The binder, an antibody Fv, covered a patch of the Sphingomonas PqqD family protein where several short strands and their connecting loops lay beside the end of a helix. Nothing was measured at the bench: every structure and effect described here came from prediction.

Target sequence: MEHVEASKLMVRRGAGLIEAEVDGEMVGLHIQNGTCYSFNSTAAAIWKLVEDEKTLAEICAVLSDDFEIEADECEADVRVLLDDLASDGLVVLSAA

Starting Fv: VH: EVQLLESGPELVRLGASVKVSCKASGYTDTDFLFYWVKQSHGKSLEWIGYIFNAQRYTSYNQKFKGKATLTVDKSSSTAFMHLNSLTSEDSAVYYCARELAEYVGRNSEQYWGQGTSVTVSS VL: DIVMTQAAPSVPVTPGESVSISCRSSKSVINEYGITVLYWFLQRPGQSPQLLIYRASRRASGVPDRFSGSGSGTAFTLRISKVEAEDVGVYYCMQTLELPKTFGGGTKLDVK

The two are predicted to dock like this:
């Protein structure tokens, strides 16, 4: 998906996950493989944002404002994180 | 440092029940997933099931449905496995284990108890 | 259930030599994202299992470089270079593509 423009890269939650928050940390369980994930603050923010499907551009707009970072730097970092999340099935990436 | 401390060896009679405990220490109260593994003498490891206490969700290997019941007491950070209607085939070492996959760090860590020997006598 | 097979029940080795341990799965354990969800454990005598390798080839924290994993699909290899006396024990592969998680039958490394 590295070639897809931010306004056309769609992000949604992966199936089969249940989540909880304990002591300010977000954790998730993948029911079908029994793996438990502990999310850092950035991954947790993305997870919350994609409760409904979002574009990468929409995600970056929120995160760059919330974390007070440059838009280009935000997009580059978020692309890497989304690829990592997708590799574990936590999100699904598609081209619009 | 995370540690899982299991209860001590059990010698039990045919048809009885046993409850094995697994106490987590070293981390705060963030332990949400425990799974259990059976190792019979001279045999491989068999996954029994897991409990995800945050959502009160359990999943069992079909082989152990009706035999094992998994619970958690959050106030003591202790997981439990109850085995009923014991037979000689239930004699084994039982391990509790915890998997922590830190997202973004991408390290996979597992912590295992020392094992609880259960011996079923006639 | 996915059956994991370790054909060799034991492998003798001399300290300083290298050894390979094989594992096969009854179906591909590659998930839809191309990740091979295959683990290797060592159980030393009298001890609980210890994670060595995850995702077929990634070493767990604190595992020495002499341990390496390879393979994909249905065939996997754990290689131990320059075997040390502390490497004695039984090595198990495990898949986590589907529940129940399933283990191979184990391969005992008999260090002489």

Residues were numbered sequentially along each chain, and those without a heavy-chain or light-chain label belong to the target. The starting Fv, which had no reliably predicted binding position, was the first baseline.

The first variant was heavy-chain Y50G/F52L, and the predicted call was reduced binding. It removed two aromatic rings from CDR-H2, but neither complex was placed well enough to show what they had contributed. The baseline stayed.

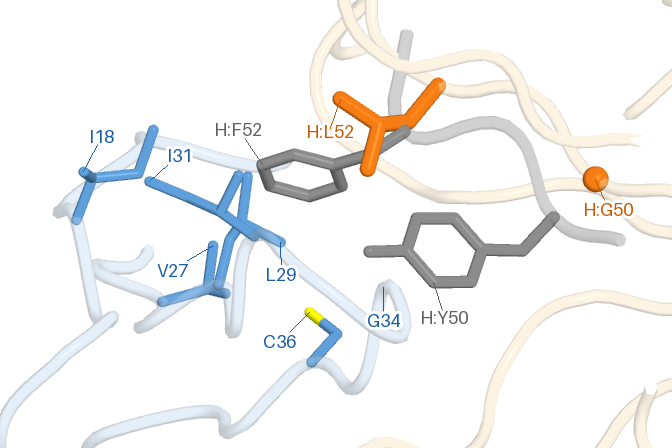
Heavy-chain Y50G/F52L near I18, V27 and L29, with old side chains gray, new ones orange and target residues blue. The close-ups each come from a single predicted structure, whose polar contacts are dashed; a bond that most other predictions lack is treated as absent in the text.

Within the binder, light-chain Y33H/L99N decreased the predicted affinity and was dropped. The replacements made CDR-L1 and CDR-L3 more polar, but with the docking still uncertain, no contact could explain the loss.

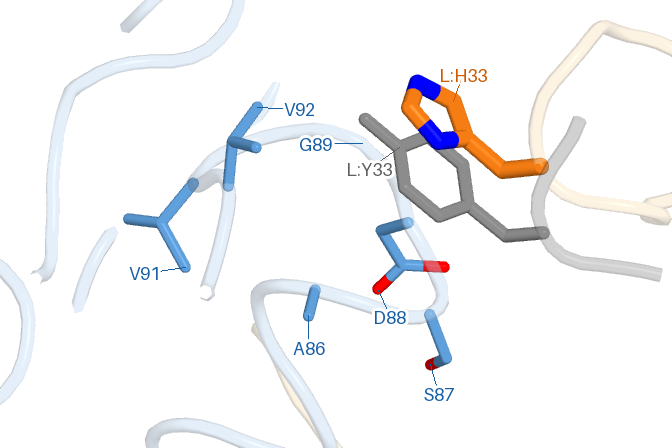
Light-chain Y33H, with A86, S87, D88 and G89.

The calculations indicated that light-chain V37F favored complex formation. A credible pose now appeared, with the CDR-L1 phenylalanine just grazing N33 and T35. The larger ring may have helped seat the Fv against that turn, though such light contact hardly explained the gain. This became the baseline.

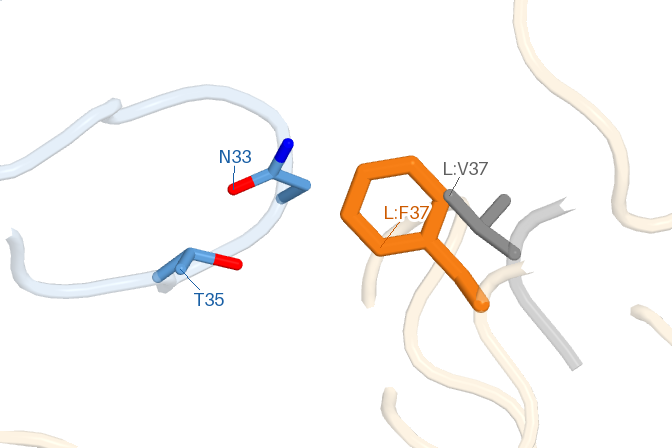
Light-chain V37F, with N33 and T35.

All told, the light-chain L99M variant was predicted to bind no differently. Leucine had rested against Q32 and N33, whereas the more flexible methionine only brushed the stretch from I31 to G34. Closer contact of light-chain F37 with N33 and heavy-chain F52 with G28 may have compensated. Leucine stayed.

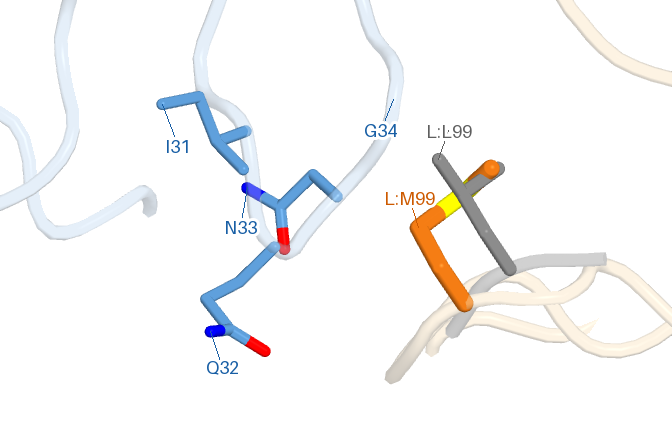
Light-chain L99M, with I31, Q32, N33 and G34.

Adding heavy-chain Y103L/R106K left the expected binding about the same, and the pair was not kept. In CDR-H3, the tyrosine had only skimmed S38, while the leucine formed a backbone-to-backbone hydrogen bond with it, which needs no particular side chain. The arginine had lacked a steady partner, and the lysine scarcely reached D84.

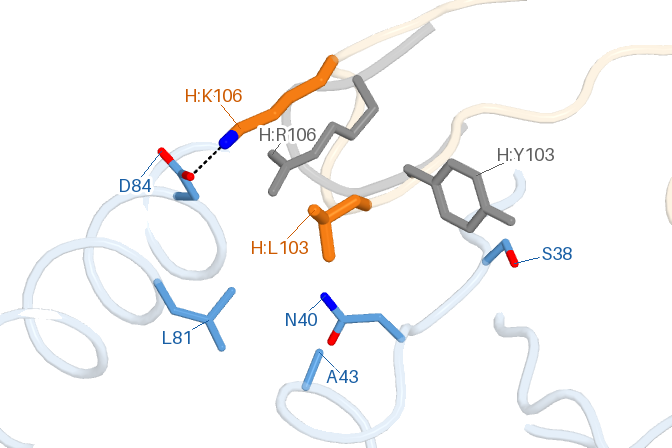
Heavy-chain Y103L/R106K, with S38, N40, L81 and D84.

With heavy-chain A101I, predicted affinity matched the baseline. The CDR-H3 alanine had fitted against C36, Y37 and S38, but isoleucine met only Y37, while light-chain T96 gained a hydrogen bond to the N33 backbone. Extra bulk apparently bought nothing against this strand, so alanine remained.

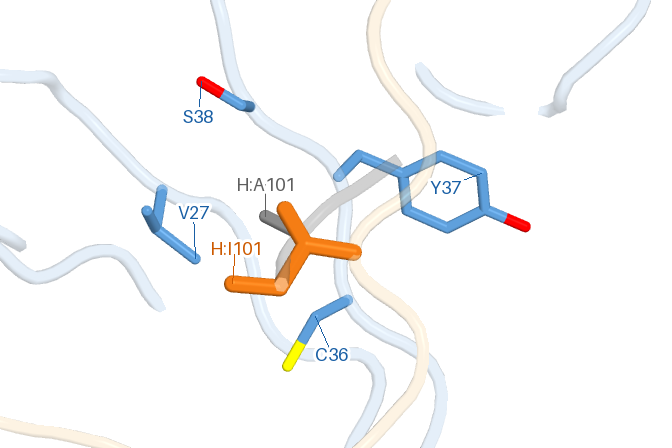
Heavy-chain A101I, with C36, Y37 and S38.

Next came heavy-chain F32Y, for which the prediction was no real change in binding. The CDR-H1 ring kept its contact with V22 and V27, and the new hydroxyl hydrogen-bonded to E25. Such a bond may only repay the cost of displacing water from both partners. The baseline was unchanged.

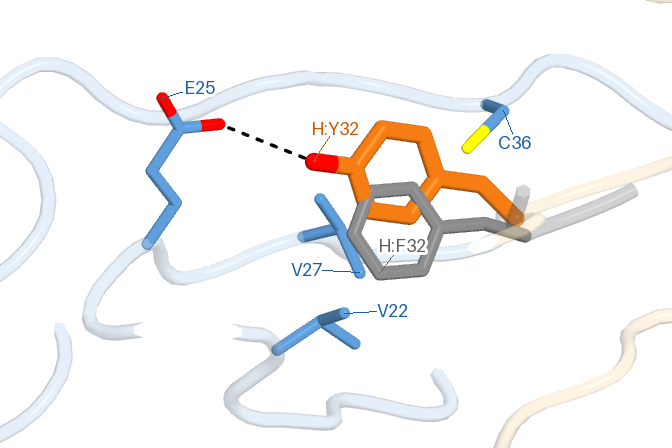
Heavy-chain F32Y, with V22, E25 and V27.

The light-chain L99T replacement did not appreciably alter the computed affinity and was set aside. Leucine's packing against Q32 and N33 gave way to a main-chain hydrogen bond with Q32. Taken with the methionine result, this suggested that the turn did not depend on leucine's shape.

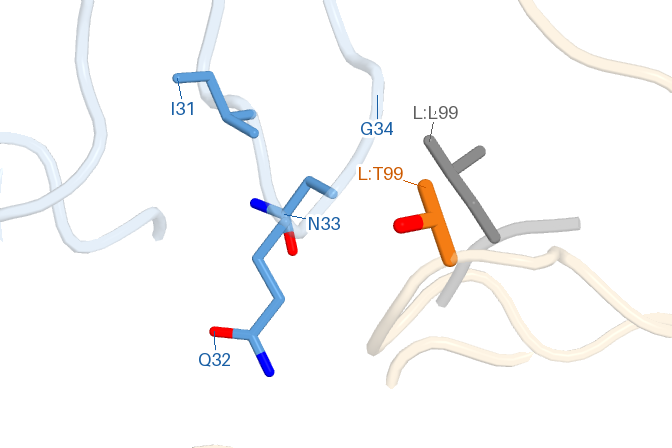
Light-chain L99T, with Q32, N33 and G34.

In the calculations, heavy-chain D31V/V104P favored the complex and became the baseline. Neither residue at heavy-chain 31 held a steady contact, and proline touched D84 more lightly than valine had. However, heavy-chain L100 settled against C36, Y37 and S38. Proline may have restrained CDR-H3 in a useful shape, or losing a negative charge may have suited this acidic target; the two effects could not be separated.

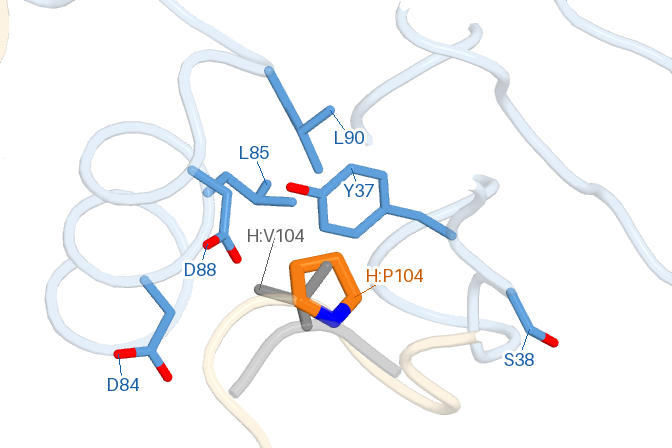
Heavy-chain V104P, with Y37, S38, D84 and D88.

Taken together, heavy-chain F32Y/light-chain T96Q was predicted to bind about as well as the baseline. Tyrosine again bonded to E25 and now reached C36 as well as V22 and V27. Where threonine had grazed N33, the longer glutamine lay against it and hydrogen-bonded to its backbone and to T35. These added polar contacts brought no net benefit, and neither replacement was kept.

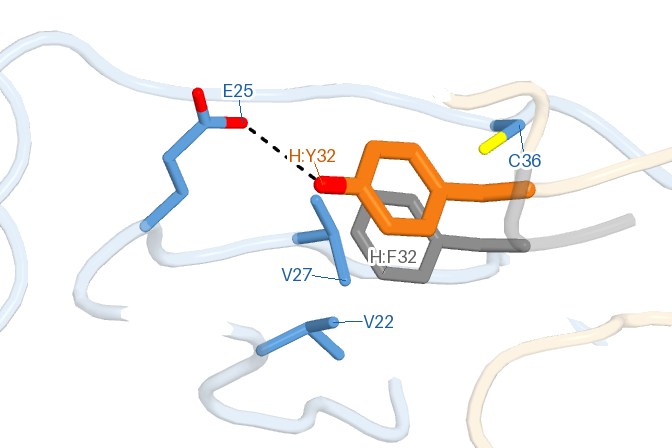
Heavy-chain F32Y, with V22, E25, V27 and C36.

Introducing heavy-chain F52M/P104E was expected to weaken binding, and it was discarded. The phenylalanine had covered the hydrophobic I18, V27 and L29, and the proline had sat at the edge of D84. Afterwards the Fv could no longer be placed reliably. Losing the flat ring, bringing a carboxylate near D84 or loosening CDR-H3 could each have been responsible.

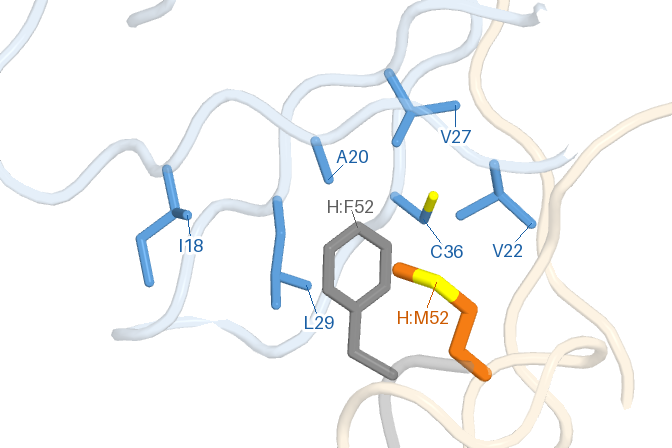
Heavy-chain F52M, with I18, V27 and L29.

For heavy-chain Y50L, predicted affinity rose relative to the baseline. Tyrosine had contacted L29 and G34 and hydrogen-bonded to the I31 backbone; leucine kept only L29, and light-chain L99 lost its packing against Q32. Yet heavy-chain F52 gained G28, heavy-chain Q55 gained A20, and heavy-chain Y103 bonded to the D84 backbone. The smaller side chain probably let the surrounding loops settle better. It was carried forward.

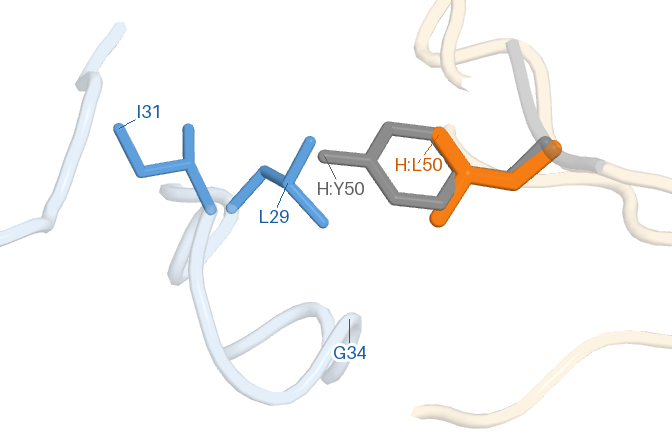
Heavy-chain Y50L, with L29, I31 and G34.

Light-chain R55M/L99D followed, and the computed verdict was reduced binding. The CDR-L2 arginine had formed a salt bridge with D88 and a hydrogen bond with S87, whereas methionine merely leaned on them. Aspartate lost leucine's backbone bond to Q32 and its contacts with N33 and G34. The heavy chain gained contacts around T35 but lost others at V27 and S38. Both replacements made the Fv more negative, plausibly a poor match for this surface, but their shares of the loss were unresolved. Neither was kept.

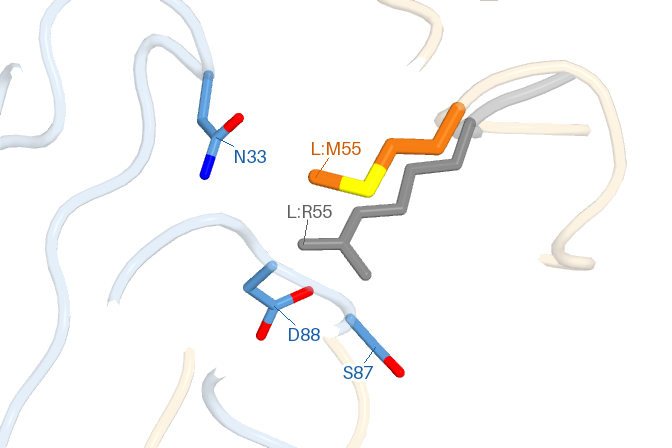
Light-chain R55M, with N33, S87 and D88 and the old binder laid onto the new pose.

Heavy-chain L33V/light-chain I35T increased the predicted affinity and became the baseline. Leucine in CDR-H1 had touched C36, while the shorter valine met both C36 and L29. In CDR-L1, threonine traded isoleucine's packing against S87 for a hydrogen bond to its backbone, sensible chemistry at a helix end, where carbonyls lack partners. Heavy-chain F52 spread to E19 and A20 and light-chain K101 bonded to the G34 backbone, although some contacts with A20, V22 and C36 were lost elsewhere. The credit belonged to the pair.

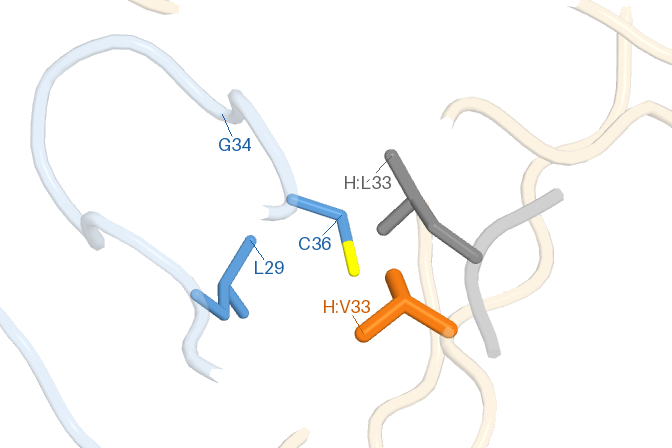
Heavy-chain L33V, with L29, G34 and C36.

The calculations indicated that heavy-chain L50Y disfavored complex formation. Tyrosine recovered its G34 contact and its bond to the I31 backbone, and light-chain L99 regained Q32. In CDR-H2, however, heavy-chain F52, Q55 and Y57 lost A20, E19 and L29, respectively. This reversal supported the idea that the ring made its own contacts at its neighbors' expense. Leucine stayed.

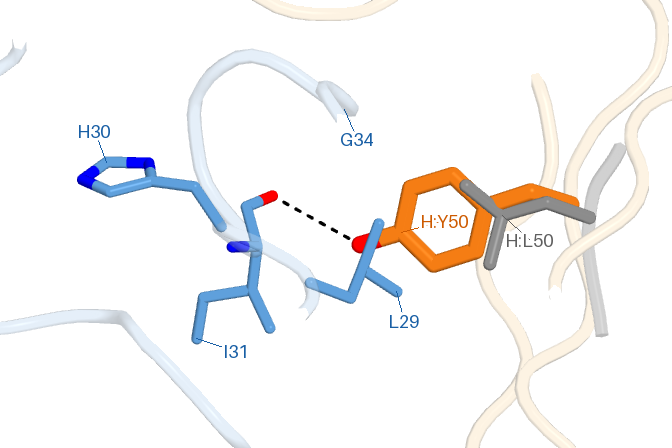
Heavy-chain L50Y, with L29, I31 and G34.

On balance, the light-chain Y33E variant was predicted to bind no differently and was not adopted. Glutamate kept tyrosine's contacts with A86 and S87 but not G89. Heavy-chain contacts shifted toward D23, G34 and C36 and away from E19 and A20, while light-chain F37 left N33. This position apparently tolerated both a negative charge and the loss of its ring.

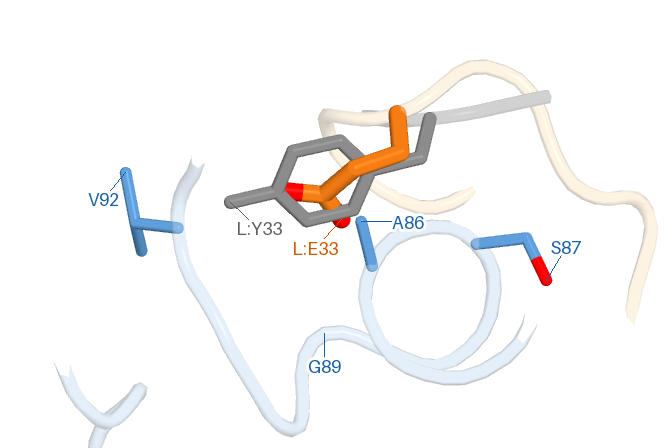
Light-chain Y33E, with A86, S87 and G89.

The best design overall carried heavy-chain D31V/L33V/Y50L/V104P and light-chain I35T/V37F. Its predicted binding was far better than that of the start, although the modelled interface was only moderately confident.

Final Fv: VH: EVQLLESGPELVRLGASVKVSCKASGYTDTVFVFYWVKQSHGKSLEWIGLIFNAQRYTSYNQKFKGKATLTVDKSSSTAFMHLNSLTSEDSAVYYCARELAEYPGRNSEQYWGQGTSVTVSS VL: DIVMTQAAPSVPVTPGESVSISCRSSKSVINEYGTTFLYWFLQRPGQSPQLLIYRASRRASGVPDRFSGSGSGTAFTLRISKVEAEDVGVYYCMQTLELPKTFGGGTKLDVK

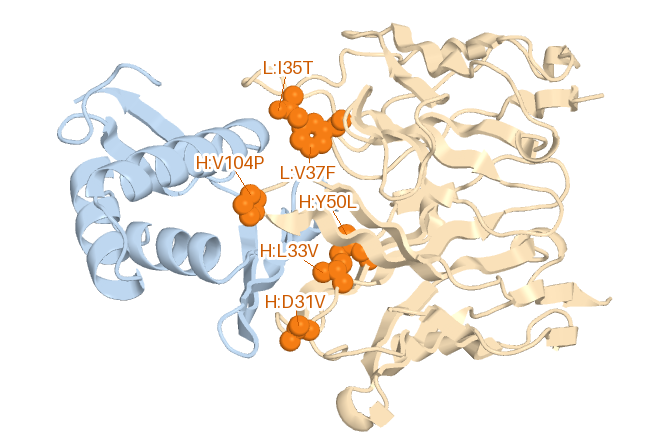
The final complex, with the target pale blue, the binder pale orange and side chains that differ from the start as orange spheres.

On the target's strands, the predictions favored hydrophobic cover without crowding. Heavy-chain F52 and Y57 lay over I18 and L29, with compact aliphatic residues at heavy-chain 33 and 50 beside them and heavy-chain V31 against V22. CDR-H3 paired with the backbone of C36, S38 and N40 through heavy-chain A101 and Y103, and alanine was large enough at 101. That tyrosine also bridged Y37 and F39 to D84, L85 and D88, next to heavy-chain P104, though it was replaced only before those contacts formed.

At the helix end, the preferred design offered a positive charge to D88 from light-chain R55, and hydrogen-bond donors to the S87 backbone from light-chain N31 and T35. At the turn from Q32 to G34, the predictions favored an aromatic at light-chain 37, accompanied by backbone contacts from light-chain T96, L99 and K101.

The clearest thing to avoid was tyrosine in place of leucine at heavy-chain 50. On weaker evidence, drawn from paired replacements, the predictions also argued against removing the heavy-chain F52 ring or the light-chain R55 charge, and against acidic residues at heavy-chain 104 or light-chain 99. Extra hydrogen bonds earned little in themselves; what seemed to matter was whether a side chain let its neighbors fit.